A tryptophan on a helix, with a strand and a run of acidic loop residues nearby, marks this site on the bacterial protein Phenylacetic acid degradation b.

The target sequence is: MLDKVYDVFARKDRGDQLVHIGYVDAMDDETAKVHAWTTYDEERWFEMCVVERTAIVPVNRDDGPFAKARRAAHHD

The starting design, a 73-residue minibinder, is: SSRAYLERLKSLVRQAPGVPNEELRETAAFLRGRIAELREEAEREPDDYRRAKLRGFALIHGYYAEKFERLAQ

In silico complex, binder last:
Amino acid sequence: MLDKVYDVFARKDRGDQLVHIGYVDAMDDETAKVHAWTTYDEERWFEMCVVERTAIVPVNRDDGPFAKARRAAHHD
Amino acid sequence: SSRAYLERLKSLVRQAPGVPNEELRETAAFLRGRIAELREEAEREPDDYRRAKLRGFALIHGYYAEKFERLAQ
């Protein structure tokens, strides 16, 4: 069974924004939480969360949200 | 720190197609031995937070041990 990739986000203090600090592999959410909490332990984090990478929607990797429509029009 | 250590295990999983099965099995056995040590350490740890950290670390050792065992088949 293939692992999922979870991106890890965290912040040091209540007023900070969440920032990407790394990723972990896991087969489910509960394992991903333990994996992230155990791995990124060099800092006292106010908040840490994980998200399956496939749930993240890219915006500009292909020149913005309209690039596929434009690229399809030029496809030969 | 546990970050550097766990990052090495993650890297080894990625390189596994090129790693001999014997090495994968040896790694799994090492990790399983660490589980018992970490659980014993957790039993002696009076601080709830540090105890939970040790138990989480032991759990992730089990995760990687199983992963290496499956890769070595």
């Amino acid at each position: 069974m293939l692992d999922k990739v979870y991106d890890v986000f965290a912040r040091k203090d209540r007023g900070d924004q969440l920032v990407h600090i790394g990723y972990v592999d896991a087969m489910d959410d509960e394992t991903a939480k333990v994996h992230a909490w155990t791995t990124y332990d060099e800092e006292r984090w106010f908040e840490m969360c994980v998200v399956e990478r496939t749930a993240i929607v890219p915006v500009n990797r292909d020149d913005g949200p309209f690039a596929k429509a434009r690229r399809a029009a030029h496809h030969d | 720190s546990s970050r550097a250590y766990l990052e090495r295990l993650k890297s080894l999983v990625r390189q596994a197609p090129g790693v001999p099965n014997e090495e994968l099995r040896e790694t799994a056995a090492f990790l399983r031995g660490r589980i018992a040590e970490l659980r014993e350490e957790a039993e002696r740890e009076p601080d709830d937070y540090r105890r939970a950290k040790l138990r989480g670390f032991a759990l992730i050792h089990g995760y990687y041990a199983e992963k290496f065992e499956r890769l070595a088949q």

The binder meets the site with its first and third helices. Substitutions are always in the binder, and each variant is made from the running best, initially the starting design. All structures and binding effects here are computed, and would need confirming by experiment.

Is R14L + I60N + Y64N better, worse or the same as the running best?

Far worse, by prediction. The starting residues hydrogen-bond to target Y23 and H35 and rest against target V34. The variant cannot be placed reliably on the target, and no single substitution can be blamed.

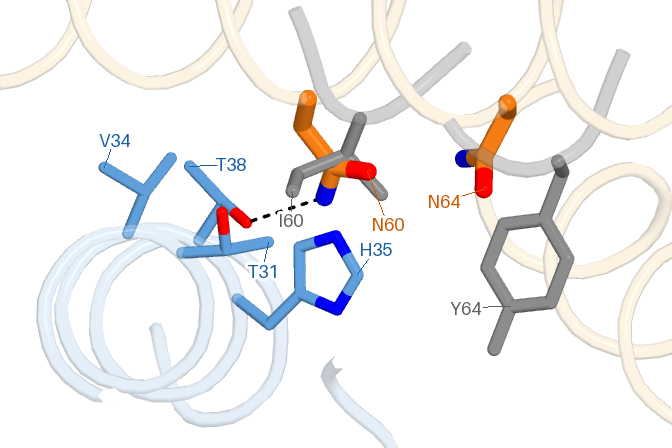
I60N and Y64N are shown near target V34 and H35, with old side chains gray, new ones orange and target residues blue. In every panel, a dashed line is a polar contact in that particular model; a bond that most other predictions lack is treated as absent in the text.

Does K10M + L59F + I60M cost any binding?

No, it gains predicted binding and becomes the running best. M10 trades a backbone hydrogen bond for broader contact along target Y23, V24 and D25. F59 settles against target T31 and V34, and M60 reaches target T38. Fuller packing probably helps, though the credit cannot be divided.

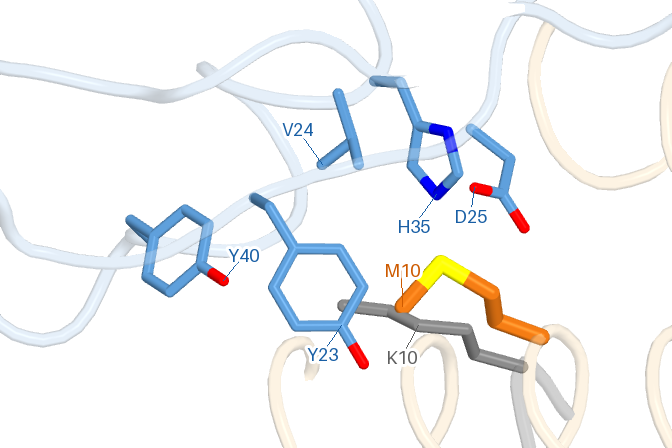
K10M is shown beside target Y23, V24 and D25.

Is Y49E at least as good as the running best?

No, it is predicted to fall short. Y49 lies against target W37 and R44, while glutamate keeps no steady contact. A possible attraction to the arginine apparently cannot replace the ring's packing.

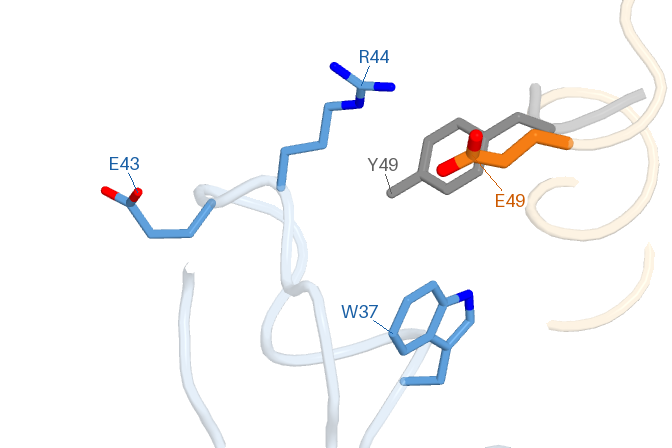
Y49E appears with target W37, E43 and R44.

Is G56A a stronger binder than the running best?

Yes, it is modelled as stronger and is carried forward. Glycine only grazes target V34 and T38, whereas alanine's methyl group meets target W37. Alanine also favors helices, so it may steady the binder too.

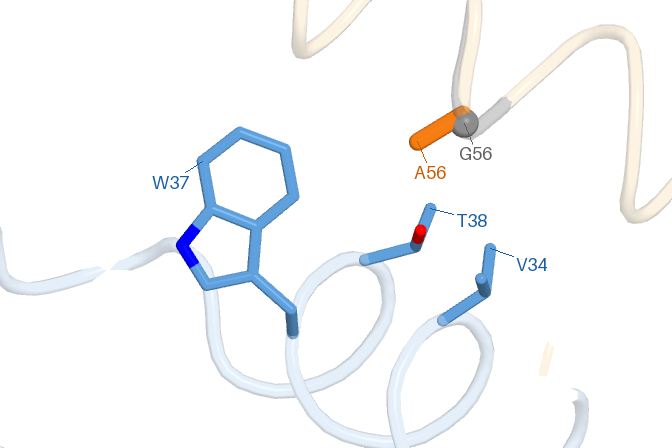
G56A appears with target V34, W37 and T38.

How does R3A + L6I + A56G compare with the running best?

It is predicted to be far worse, with no reliable bound arrangement. It alters both R3 and L6, which together cover target T38, T39 and Y40, and removes the methyl group that just helped beside target W37.

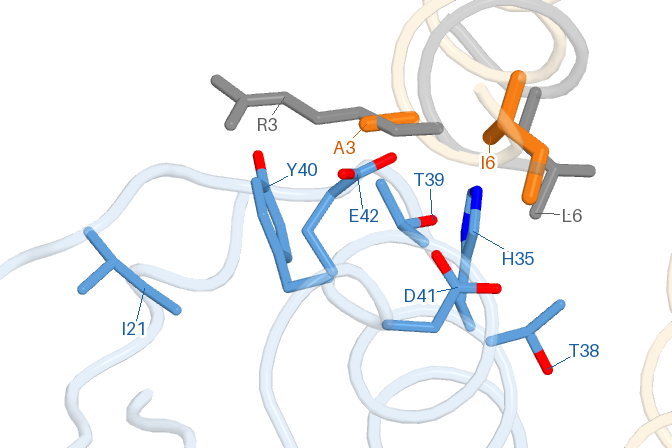
L6I and R3A are drawn near target T38, T39 and Y40.

Does M10Q + V13A + M60I give up any binding?

No, predicted binding holds about level, and the running best stays. Q10 keeps contact with target V24 and D25 and adds a backbone hydrogen bond to the latter, perhaps offsetting I60's lost contact with target V34 and T38. Binder position 13 has no steady contact either way.

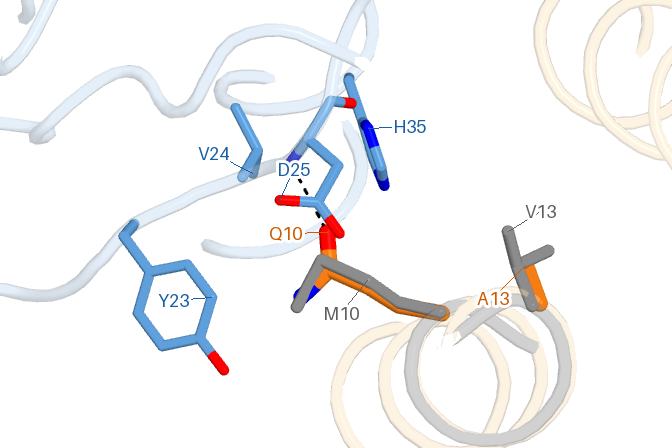
M10Q and V13A are drawn with target Y23, V24 and D25.

Does K53I clear the bar set by the running best?

No, its computed binding falls short. Isoleucine still touches target W37 but cannot make lysine's hydrogen bond to that residue's backbone, a likely reason for the loss. Binder F57 also loses contact with target T38.

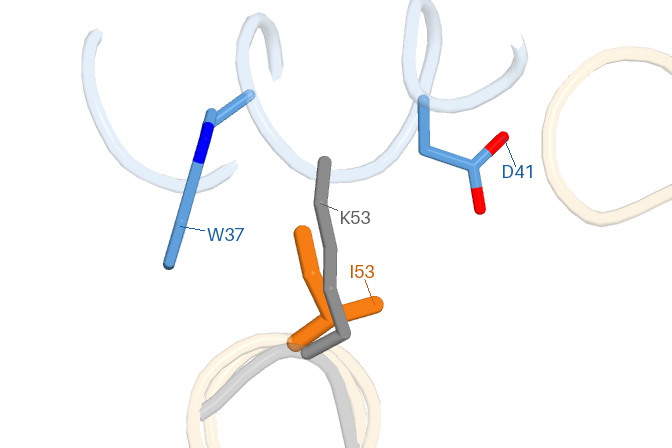
K53I is shown beside target W37 and D41.

Is Y63E + Y64G the stronger binder?

No, it is predicted to be much weaker. The tyrosines' hydrogen bonds to target D3 and H35 disappear, the binder shifts, and its L6 leaves target T38 and T39. Glutamate may be repelled by target D3, and glycine may loosen the helix.

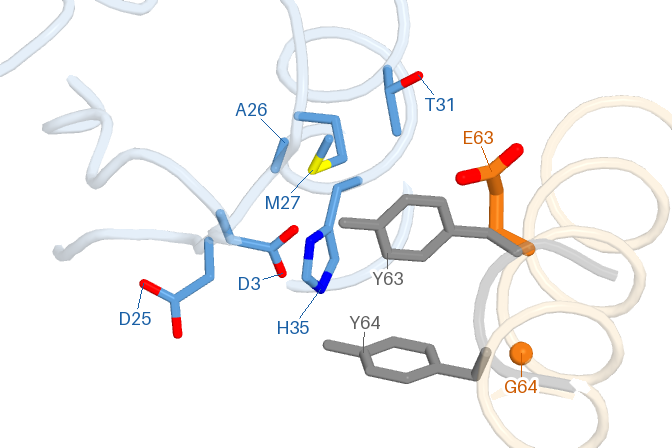
Y63E and Y64G appear with target D3, T31 and H35.

Is R3P + M10R better, worse or unchanged?

Far worse, in the prediction. Binder position 3 exchanges target T39 and Y40 for D41 and E42. R10 merely brushes target Y23 where methionine lies along the strand, and binder R14 loses its salt bridge to target D25.

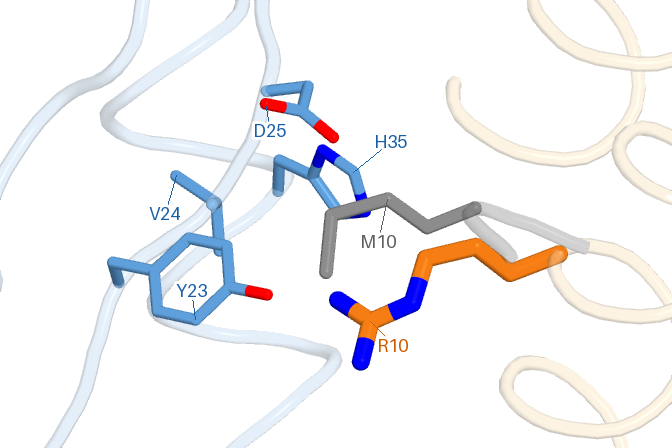
M10R is shown near target Y23, V24 and D25.

Is there a binding cost to F57N + F59Y?

Yes, predicted binding drops. Y59 adds a hydrogen bond to target T31, but the small, polar N57 scarcely reaches target T38, which phenylalanine covers. The lost packing may outweigh the new bond.

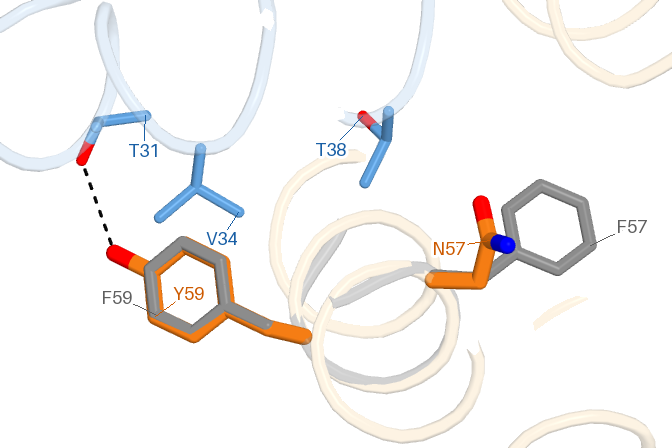
F59Y and F57N are drawn with target T31, V34 and T38.

Can L6F + Y63F + Y64V match the running best?

No, it is predicted to fall far short, and its position on the target is uncertain. The substitutions remove the hydroxyls suited to bonding target D3 and H35 and add bulk where L6 meets target T38 and T39. Either could matter.

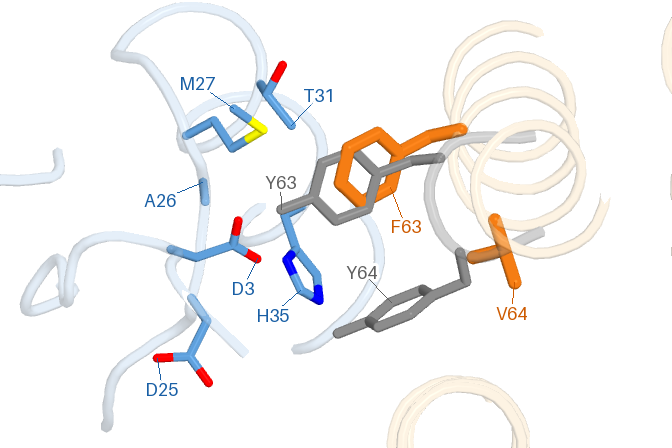
Y63F and Y64V are shown near target D3, T31 and H35.

Does M60R bind more strongly than the running best?

No, it is modelled as weaker. Arginine hydrogen-bonds to target T38, T39 and the H35 backbone, but gives up methionine's contact with target V34. Binder R3, L6 and M10 lose contacts too, suggesting that the new bonds come at the expense of surrounding packing.

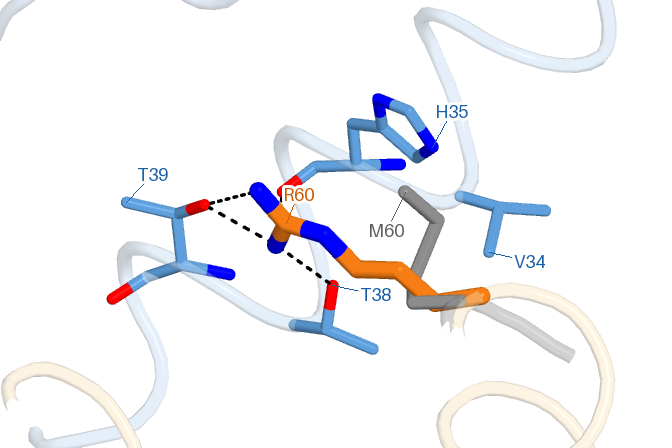
M60R appears among target V34, H35, T38 and T39.

Where does F59H + M60Q + R70M stand against the running best?

It is predicted to be worse. Neither H59 nor Q60 retains contact with target V34, although Q60 hydrogen-bonds to target T38 and T39. Binder position 70 touches target M1 either way. Polar groups seem a poor exchange for covering the valine.

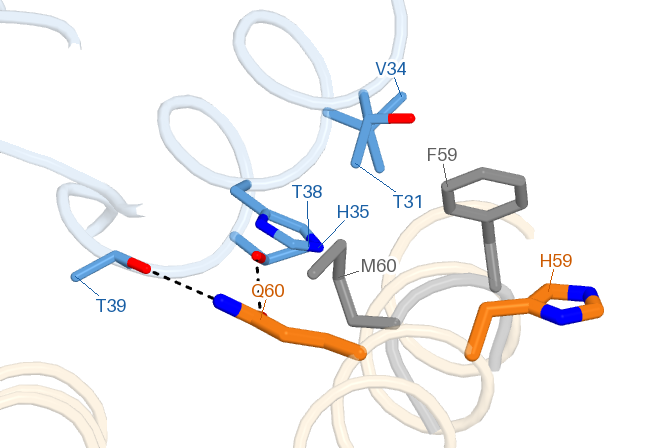
M60Q and F59H are drawn near target V34, T38 and T39.

Does R3A + A56G + M60I cost anything?

Yes, a great deal of predicted binding. A3 loses target Y40, G56 loses target W37, and I60 loses target T38. Since M60I is tolerated in an earlier combination, suspicion falls more on the other two.

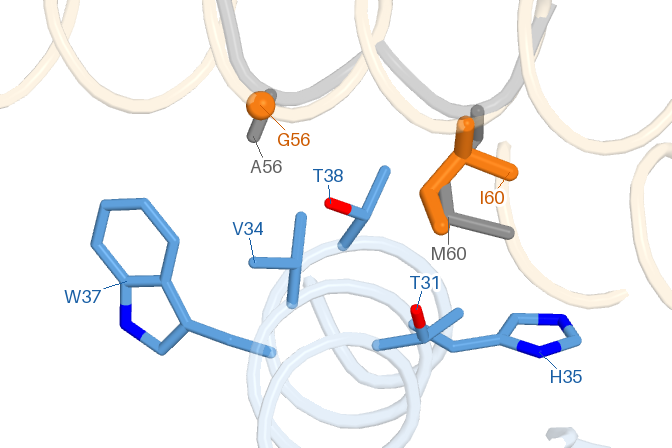
M60I and A56G appear with target V34, H35, W37 and T38.

Does M10V + Y49S keep up with the running best?

No, its computed binding falls far behind. The short valine only skims target D25 and H35, and serine loses tyrosine's hold on target W37 and R44. Both side chains seem too small to span the gap.

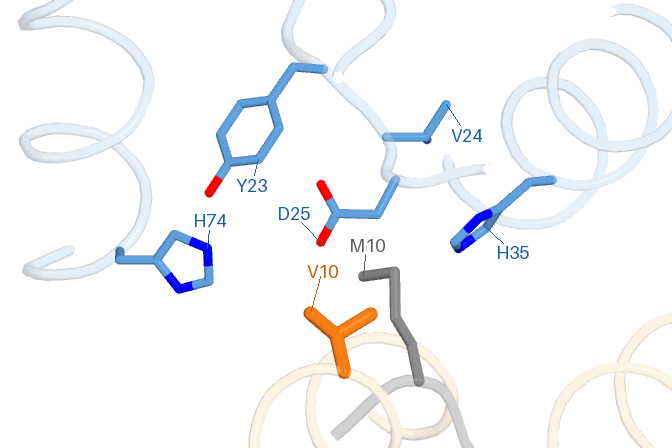
M10V is drawn with target Y23, V24, D25 and H35.

Is K53R a stronger binder?

No, it is predicted to be about equivalent and is not kept. Arginine preserves the hydrogen bond to the target's W37 backbone, while added contact with target D41 brings no clear gain. Set beside K53I, this suggests that a long hydrogen-bond donor is what counts.

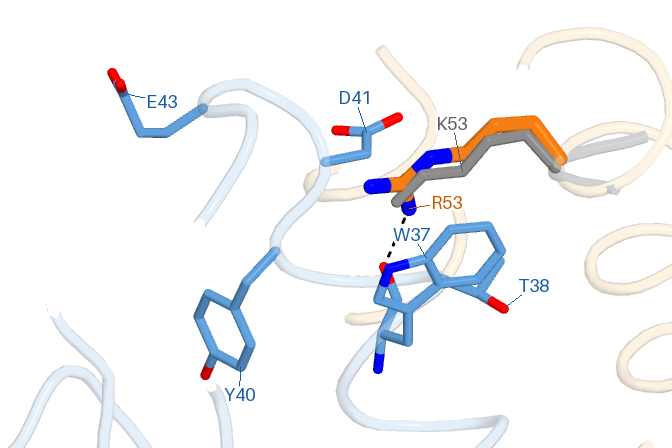
K53R is shown with target W37, T38 and D41.

Is Y5F + E7F better, worse or the same?

Better, by prediction, and both are kept. Where glutamate hardly reaches the target, F7 lies against its Y23, T39 and Y40. Binder R3 gains a salt bridge to target E42, and binder L6 meets target H35. Binder position 5 has no steady contact before or after, so F7 is the likelier cause, though it is not tested alone.

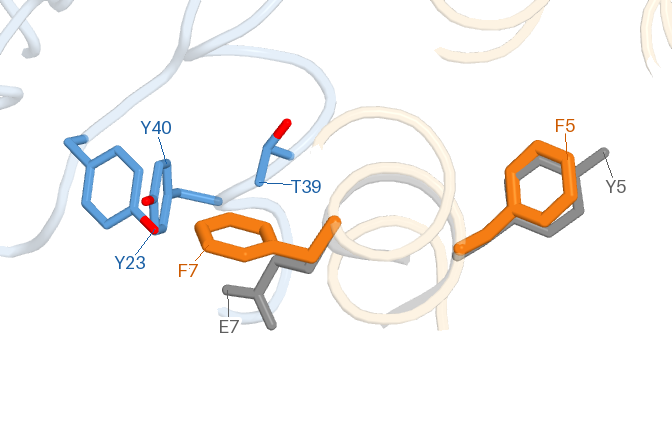
E7F and Y5F appear with target Y23, T39 and Y40.

Which design comes out best overall?

The one carrying Y5F + E7F + K10M + G56A + L59F + I60M, predicted to bind far better than the start through a confidently modelled interface.

Its sequence is: SSRAFLFRLMSLVRQAPGVPNEELRETAAFLRGRIAELREEAEREPDDYRRAKLRAFAFMHGYYAEKFERLAQ

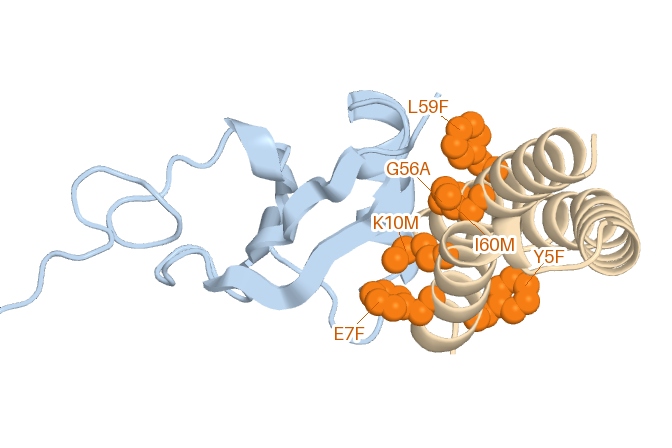
The final complex is shown with the target pale blue, the binder pale orange and side chains that differ from the start as orange spheres.

What does this target want from a binder?

The predictions favor broad nonpolar packing with well-placed polar contacts. On the binder's first helix, that means an aromatic ring at 7 against target Y23 and Y40, a long uncharged side chain at 10 along the strand, and R3 and L6 retained beside target T39.

On the third helix, they favor surrounding target W37 with tyrosine at 49, lysine or arginine at 53, and alanine at 56. Phenylalanines at 57 and 59 and methionine at 60 cover target V34, H35 and T38, while tyrosines at 63 and 64 hydrogen-bond to target D3 and H35. Binder R14 and K67 add salt bridges to target D25 and D3, respectively. Only positions 49, 53, 56 and 60 are tested singly, so the other preferences are less certain.

The predictions discourage stripping away interface rings, shortening side chains until they lose their reach, returning glycine to 56, and trading the packing around target V34 for extra hydrogen bonds.